# Reading a two-helix minibinder interface on a Sel1 repeat protein

The target is a Sel1 repeat family protein from Corallococcus, and the chain used here may be just one domain of it. The binder is an 88-residue minibinder.

Target: MDVPAALRLGHQALSAQNALGATQQFELVLGQDRKNASALMGMGVVNFLRNQQVEALRFLELARAVGNQQARAEASFWMACVRRADRQSKPAQEALRRAVREGWSPPEGNALVDRELQRLSGEGPMFEQLLKEARGRKRAQGRDPQGAGSVSP

Starting binder: DEEEEEEEEEEEEEEEEEGEDEESEKLFRALEKFFRLYDSANLSKRERRKLRNFMAELLFLVEDGELKIEQMERKFEELLRRLRRSSQ

Computed backbone of the complex, before any changes:
Amino acid sequence: MDVPAALRLGHQALSAQNALGATQQFELVLGQDRKNASALMGMGVVNFLRNQQVEALRFLELARAVGNQQARAEASFWMACVRRADRQSKPAQEALRRAVREGWSPPEGNALVDRELQRLSGEGPMFEQLLKEARGRKRAQGRDPQGAGSVSP
Amino acid sequence: DEEEEEEEEEEEEEEEEEGEDEESEKLFRALEKFFRLYDSANLSKRERRKLRNFMAELLFLVEDGELKIEQMERKFEELLRRLRRSSQ
Repeated sequence: MDVPAALRLGHQALSAQNALGATQQFELVLGQDRKNASALMGMGVVNFLRNQQVEALRFLELARAVGNQQARAEASFWMACVRRADRQSKPAQEALRRAVREGWSPPEGNALVDRELQRLSGEGPMFEQLLKEARGRKRAQGRDPQGAGSVSP
Repeated sequence: DEEEEEEEEEEEEEEEEEGEDEESEKLFRALEKFFRLYDSANLSKRERRKLRNFMAELLFLVEDGELKIEQMERKFEELLRRLRRSSQ
């Protein structure tokens, strides 16, 4: 199967908040590559959208185990969202702190993420502070890949 | 129950893997094992939440370098065994 195509379709379905369609695509990927970090992350988000907190955390932990630093940071952000939805404010704060420490910053123009950012901000001033740090990351976790001195040409 | 005499007899069947890949693989397998045992256990919602929260704590320690993956596995299995006995 064409894994990159299935990942793209899965992410398109996530953008439309189509959990069933996303599930179908990410499961196709995992059937061929059970350690695919992007598909594991996607399944985590899908299960979050379906209000399946246990399954969401399961896939997000698996994504953290195989993912690079950027994937781990993103998974930690979603774990914060899942924990908040499950009324576990302190674990949610810890997960968000970890995401920020690992370099997470909010993507531009993502309505689902924007919704969850508002929900996290409503949890209290520590969440707001962490989210502000994530947006202004110029020195929180070091440089982004572009600012890391990779300007050899 | 009293098989404690030979445990340092590990094996290196497959050394020479990249160090990072080996640790990542080991962690992934440990989590797969955790969730397989977690799914098959006949536990209450409360017991399941306790197990998940404990695993999350152990993962934190492993990522900080304060706990080995093998120790995490043993600690998880010990708690699961205790919960199975009490929920019998």

The structures and the outcomes below were all computed; nobody has checked any of these effects at the bench.

The site is a helical surface of mixed character. The target's Leu40, Val54, Leu57, Leu62, Ala65 and Val66 offer nonpolar contact. Around them sit many basic residues, including Arg34, Lys35, Arg58, Arg83, Arg98 and Arg101, and a few acidic ones such as Glu61, Asp86 and Glu94. The binder met this surface with helix 2 and helix 3. Each design below was compared with the baseline, meaning the best design so far.

## Helix 2 along Arg58, Leu62 and Ala65

The first design combined F28S, F35Y and E63R in the binder. Compared with the baseline, it was predicted to give much looser binding, so the baseline stayed. Before the changes, the binder's Phe28 lay against the target's Arg34, Lys35, Leu62 and Val66, its Phe35 touched Arg58, and its Glu63 paired with Arg64 and Arg98. The model found no trustworthy placement for the new side chains. Loss of nonpolar area at 28 and reversed charge at 63 may both have hurt, but the design can't separate them.

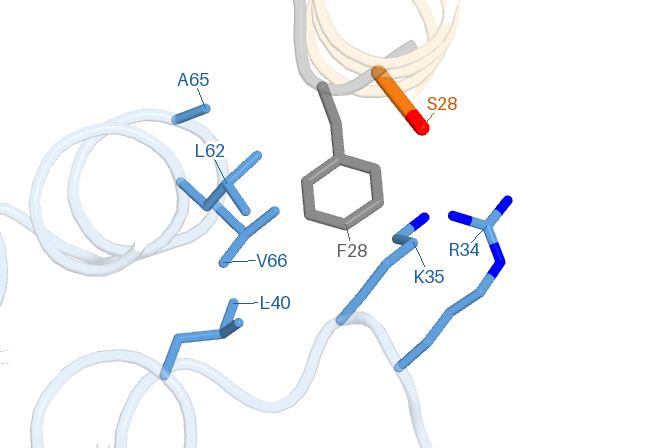
Close-up of F28S laid onto the earlier design's pose, with the old side chain gray, the new one orange and the target's Arg34, Lys35, Leu62 and Val66 among the residues in blue. These views use one predicted model apiece and draw its polar contacts as dashes; the description keeps to bonds found in a majority of the models.

The second design carried S24V, E25Y and F35L. With these made, the binder was expected to bind the target far worse, and it was dropped. In the baseline, the binder's Ser24 hydrogen-bonded to the backbone of the target's Ala65, Glu25 formed a salt bridge with Lys35, and Phe35 covered Arg58. Again the model gave no reliable pose. Loss of the negative charge at 25 is one plausible contributor among three.

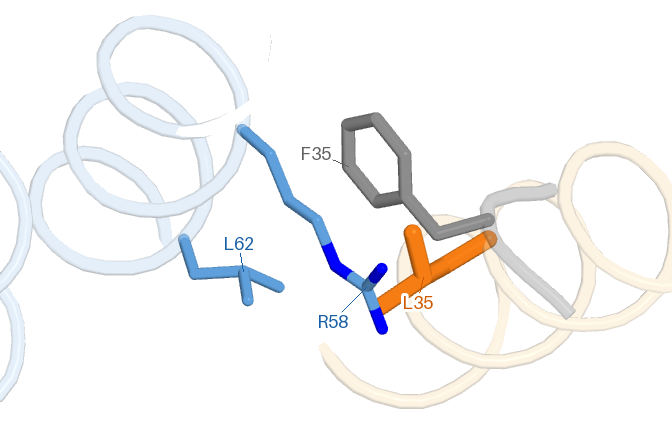
Close-up of F35L laid onto the earlier design's pose, with the target's Arg58 and Leu62.

Next came S24V alone. There was reason to expect binding neither clearly stronger nor weaker, and the baseline was kept. The binder's Val24 gave up the hydrogen bond to Ala65 and rested on the target's Val66 instead, while the whole pose shifted. One nonpolar contact probably made up for one polar contact. By itself, then, S24V doesn't account for the previous design's large predicted loss.

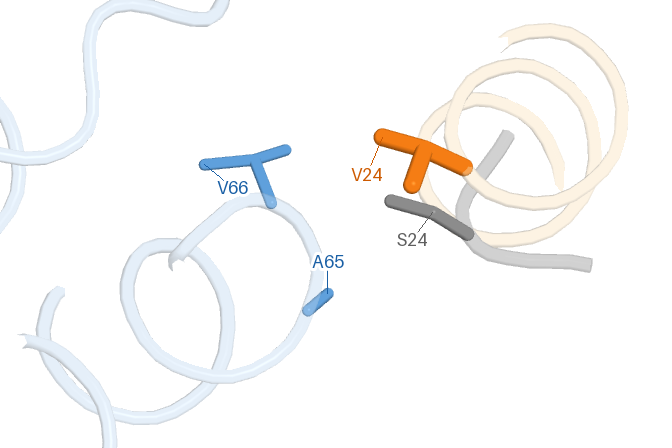
Close-up of S24V, with the target's Ala65 and Val66.

## From Arg98 under helix 3 to Leu62 under helix 2

This design brought together S40K, A56S and F60Y. The modelled binder was expected to bind the target much more avidly than the baseline, and it became the new baseline. The binder's Ala56 had made only slight contact with the target's Glu61 and Arg83; Ser56 hydrogen-bonded to both. At 60, the ring kept its contact with Arg98 and added Glu94. The binder's unchanged Asp64 also gained a salt bridge with Arg98. Residue 40 had no steady target contact before or after. The added hydroxyls suit this polar, charged area, though the gain belongs to the set as a whole.

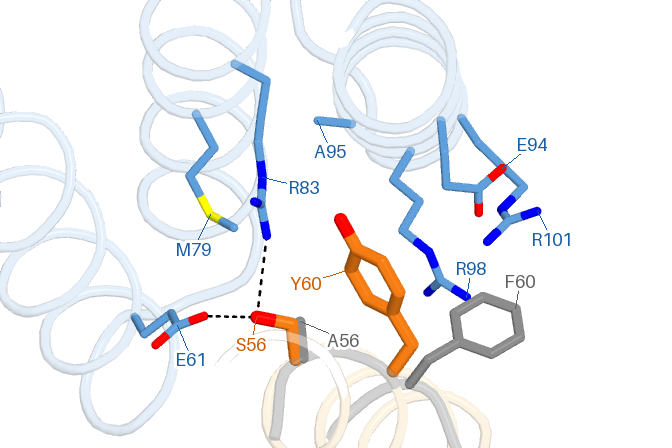
Close-up of F60Y and A56S, with the target's Glu61, Arg83, Glu94 and Arg98 among the residues drawn.

S24F was tried next on helix 2. With this change, the complex was predicted to form far less readily, and the baseline stayed. Ser24 in the binder was then only grazing the target's Lys35, Ala65 and Val66. No dependable pose came back for Phe24. The likeliest reason is size: valine was tolerated here, while a full aromatic ring was not.

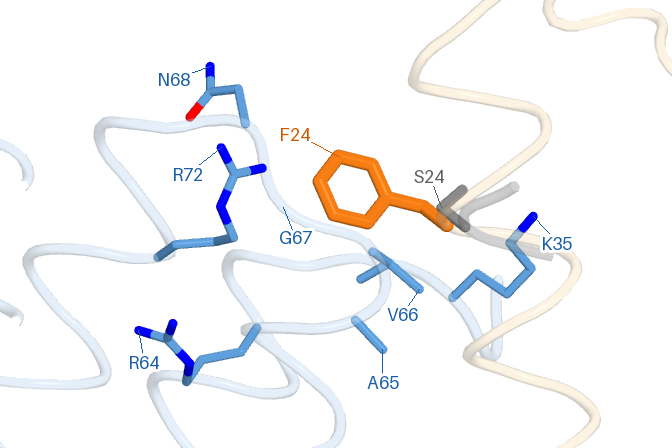
Close-up of S24F laid onto the earlier design's pose, with the target's Lys35, Ala65 and Val66 among the residues drawn.

E32L followed, one turn past Phe28. It was predicted to render the binder more potent at binding the target, and was carried forward as the new baseline. The binder's Glu32 had held a salt bridge with the target's Arg34; Leu32 traded that for contact with Leu62. Nearby, the binder's Leu31 picked up Glu61, and Asn53 gained a hydrogen bond to Arg83. A nonpolar side chain against Leu62 was probably worth more than the charge pair.

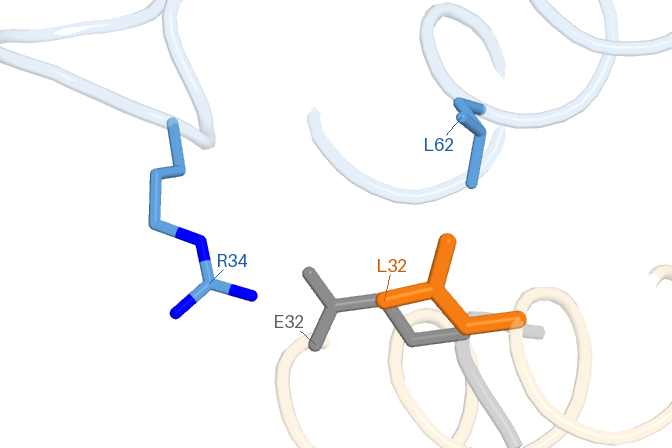
Close-up of E32L, with the target's Arg34 and Leu62.

A triple design then put F28Y, L32Y and L59I into the binder. Compared with the baseline, it was predicted to produce looser binding and was not kept. Tyr28 still touched the target's Leu62 and Val66 but lost Arg34 and Lys35. Tyr32 had no steady contact, whereas Leu32 had covered Leu62. Ile59 kept the contact with Glu61 that Leu59 had made. Farther along, Tyr60 lost Glu94 and Asp64 lost Arg101. The added polarity at 28 and 32 may have suited this nonpolar patch poorly, but the three changes weren't separated.

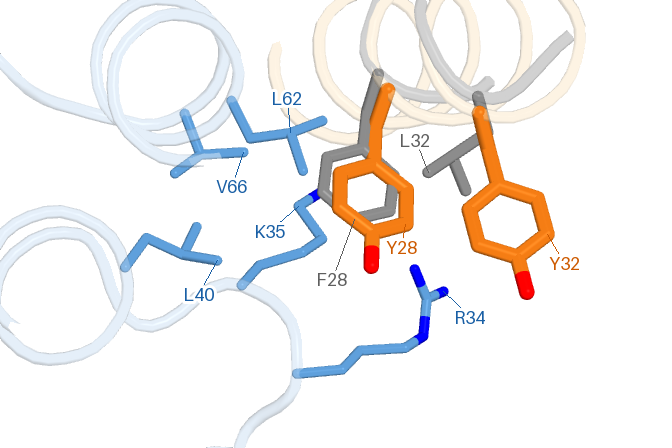
Close-up of F28Y and L32Y, with the target's Arg34, Lys35, Leu62 and Val66 among the residues drawn.

## The Arg83 side and the outer ends of the helices

R52T was a single change on helix 3. If made, it was expected to make the binder bind the target worse, so the baseline stayed. The binder's Arg52 had lain against the target's Leu57, with its positive charge close to that of Arg83. Thr52 hydrogen-bonded to Arg83 through both its side chain and its backbone, but no longer covered Leu57. The shorter side chain probably gave up more than it gained, even with the like charges gone.

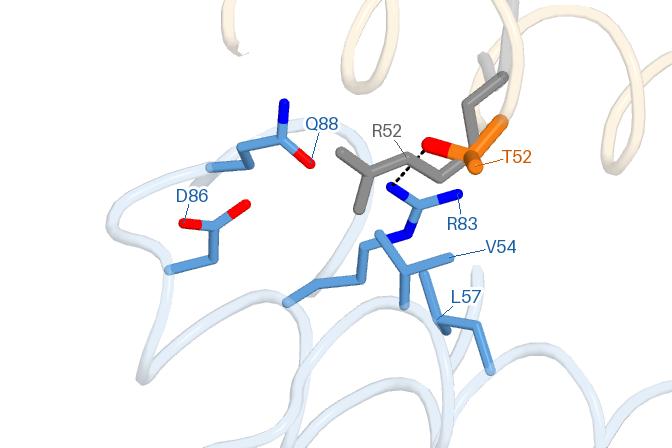
Close-up of R52T, with the target's Val54, Leu57 and Arg83 among the residues drawn.

With F28W, there was reason to expect weaker binding to the target, and the baseline was retained. The binder's Trp28 kept Lys35, Leu62 and Val66 and reached Leu40, but lost Arg34. Its neighbors also changed: Leu31 lost Glu61 and Leu32 lost Leu62. The larger ring may have disturbed the surrounding fit.

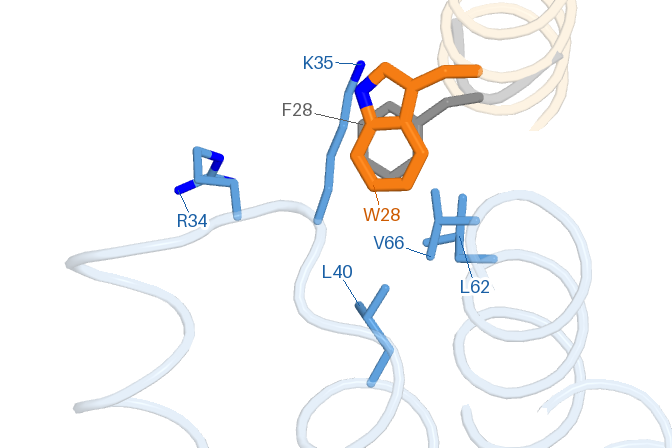
Close-up of F28W, with the target's Arg34, Lys35, Leu40, Leu62 and Val66.

S24Y, N53Q and Y60W were then tested together. This binder was predicted to bind the target far less avidly than the baseline, and was set aside. Tyr24 touched Ala65 but lost the hydrogen bond to its backbone. Gln53 lost Asn53's hydrogen bonds to the target's Arg83 and Gln88. Trp60 kept Arg98, dropped Glu94 and met Ala95. Lost polar contacts fit the result, but no single change can be blamed.

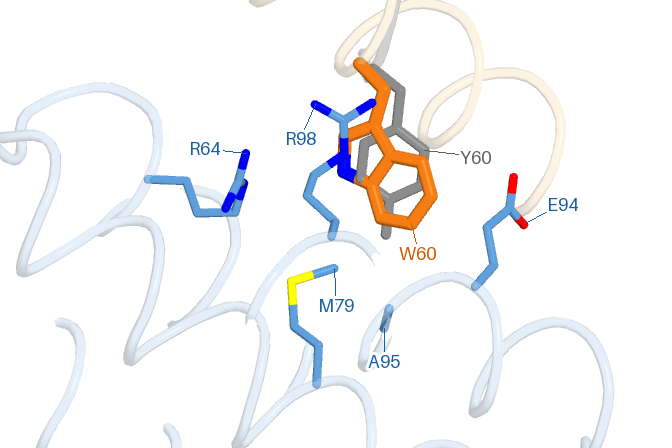
Close-up of Y60W, with the target's Glu94, Ala95 and Arg98 among the residues drawn.

## The middle of helix 2 and Asp64 on helix 3

L31V trimmed a leucine on helix 2. With it, the complex was expected to form about as readily, and the baseline was left in place. Val31 kept both of Leu31's contacts, with the target's Glu61 and Leu62, which probably explains the small effect. Other contacts came and went around it.

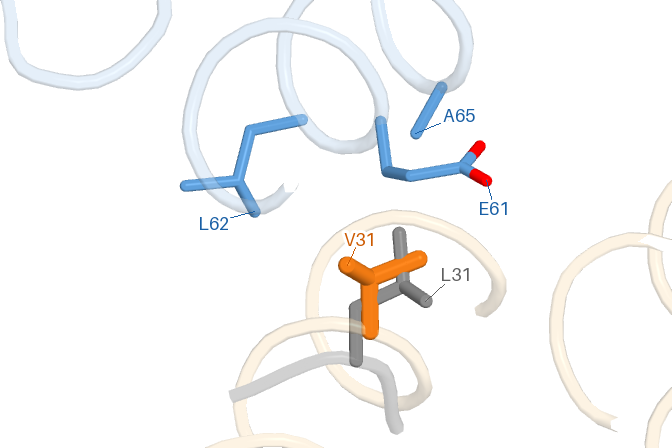
Close-up of L31V, with the target's Glu61, Leu62 and Ala65.

D64P was predicted to make the binder less potent at binding the target, and it was not carried forward. The binder's Asp64 had formed salt bridges with the target's Arg98 and Arg101; Pro64 only brushed Arg98. Proline has no negative charge to offer those arginines, the likely reason for the loss.

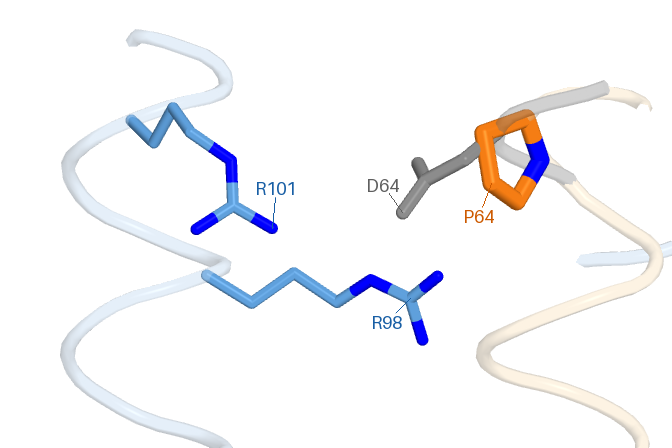
Close-up of D64P, with the target's Arg98 and Arg101.

F35Q, compared with the baseline, was predicted to give much looser binding, and was rejected. The binder's Phe35 had covered the target's Arg58 and Leu62. Gln35 kept Arg58 but lost Leu62, as might be expected when a nonpolar ring gives way to a polar side chain.

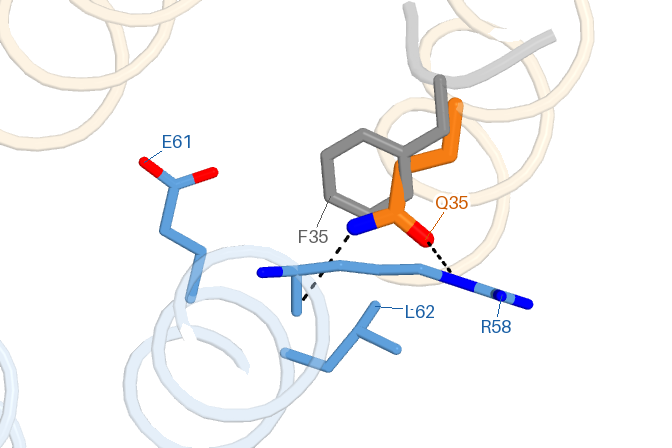
Close-up of F35Q, with the target's Arg58, Glu61 and Leu62.

D64R returned to position 64. If made, it was expected to leave the binder binding the target far worse, so the baseline stood. Both salt bridges vanished, and Arg64 found no steady contact. A positive side chain facing Arg98 and Arg101 would be expected to be repelled.

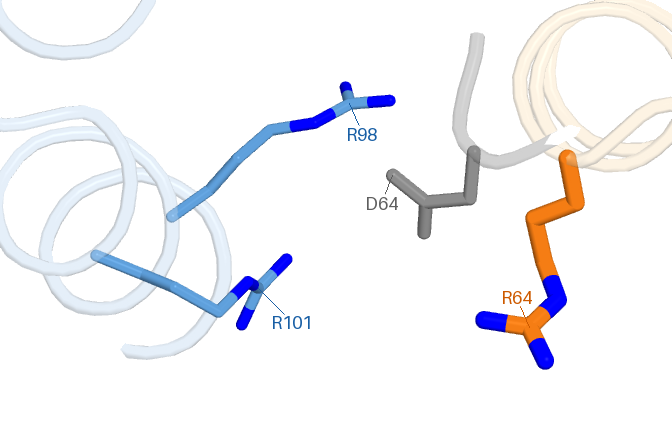
Close-up of D64R, with the target's Arg98 and Arg101.

## The Leu62 patch and the middle of helix 3

With F28Q, there was reason to expect much weaker binding to the target, and the baseline was kept. The model could not place Gln28 with confidence, so its contacts can't be read. A polar side chain is a poor replacement for a phenylalanine that had covered Leu62 and Val66, which may be the cause.

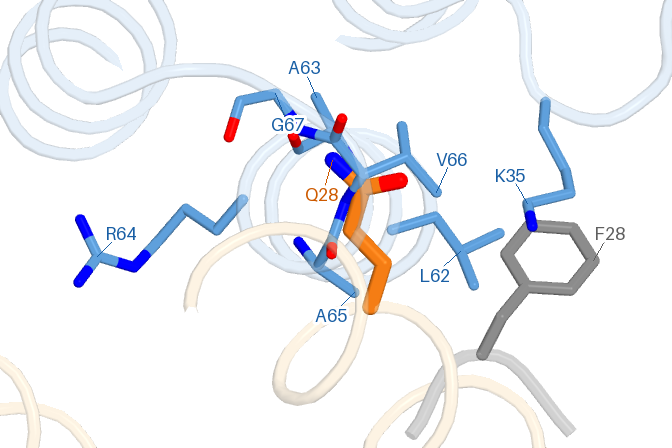
Close-up of F28Q laid onto the earlier design's pose, with the target's Lys35, Leu62 and Val66 among the residues drawn.

The next design joined L31E, L32K and R52Q. It was predicted to bind the target far less avidly than the baseline, and went no further. Glu31 still touched the target's Glu61 and Leu62, and hydrogen-bonded to Leu62's backbone, but it set negative against negative at Glu61. Lys32 kept Leu62 while bringing its positive charge near Arg34. Gln52 made only glancing contacts. The like charges are a reasonable suspect, though the changes weren't tested apart.

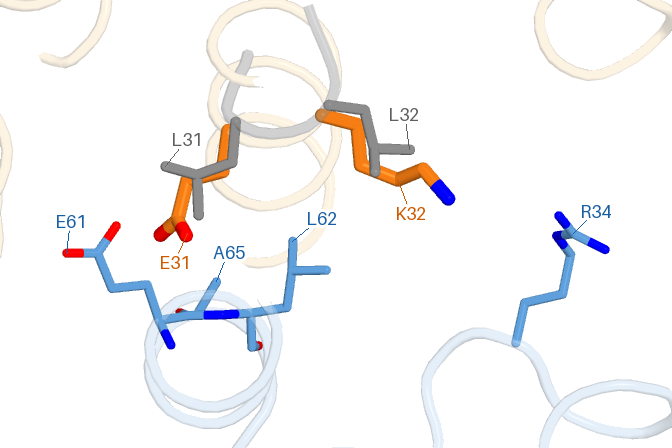
Close-up of L31E and L32K, with the target's Arg34, Glu61, Leu62 and Ala65.

S56W put a large ring in the middle of helix 3. With it, the complex was predicted to form less readily, and the baseline stayed. Trp56 covered the target's Leu57 and Glu61, but Ser56's hydrogen bonds to Glu61 and Arg83 were gone, as was Asn53's to Arg83. Losing that polar network probably outweighed the added contact.

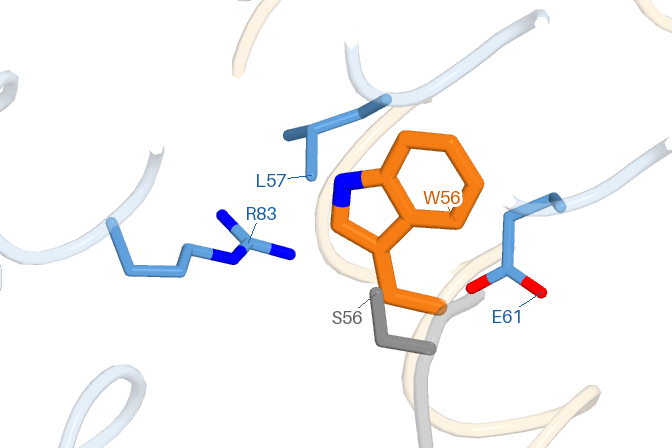
Close-up of S56W, with the target's Leu57, Glu61 and Arg83.

M55I was a change at the edge of the contact area. It was predicted to render the binder more potent at binding the target, and was adopted as the baseline. Met55 had barely met the target's Glu61, and Ile55 did no more. Around it, the binder's Arg52 gained Val54 but came near the like charge of Arg58, Leu59 gained Arg64, and Tyr60 lost Glu94. These mixed shifts don't clearly explain the benefit.

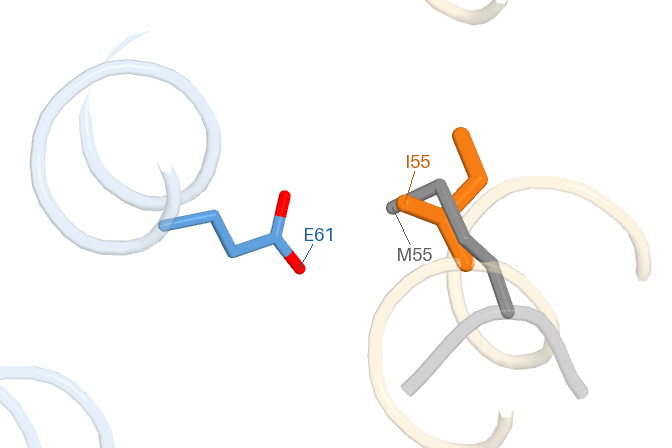
Close-up of M55I, with the target's Glu61.

## The final design

The best design overall was that last baseline, carrying E32L, S40K, M55I, A56S and F60Y. It was predicted to bind far better than the starting binder, with a confidently modelled interface.

Final binder: DEEEEEEEEEEEEEEEEEGEDEESEKLFRALLKFFRLYDKANLSKRERRKLRNFISELLYLVEDGELKIEQMERKFEELLRRLRRSSQ

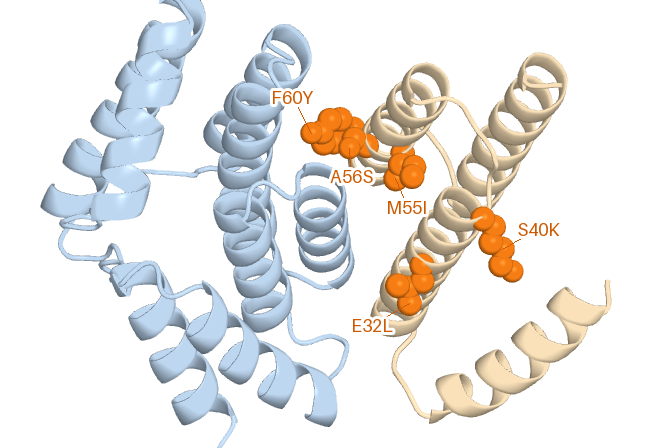
The whole final complex, with the target in pale blue, the binder in pale orange and the side chains that differ from the start as orange spheres.

## What this target wants from a binder

The predictions favor a nonpolar strip on helix 2 facing the target's Leu62 and Val66. Position 28 favored phenylalanine: tryptophan and glutamine each looked worse alone, while serine and tyrosine appeared only in losing combinations. Phenylalanine also looked best at 35, where glutamine alone was costly. Leucine suited 32, and 31 accepted leucine or valine. Position 24 wanted something small; serine and valine were about equal, and phenylalanine was not tolerated.

On helix 3, the predictions favor a negative charge at 64, facing Arg98 and Arg101. They also favor serine over tryptophan at 56, between Glu61 and Arg83, and arginine over threonine at 52. Tyrosine at 60 and asparagine at 53 fit the best design, but neither was tested alone. Isoleucine at 55 helped for reasons the contacts don't show.

The things to avoid are polar replacements in the nonpolar strip, oversized rings at 24, 28 and 56, and positive charge near the target's arginines unless, as with Arg52, the side chain earns its place through other contacts.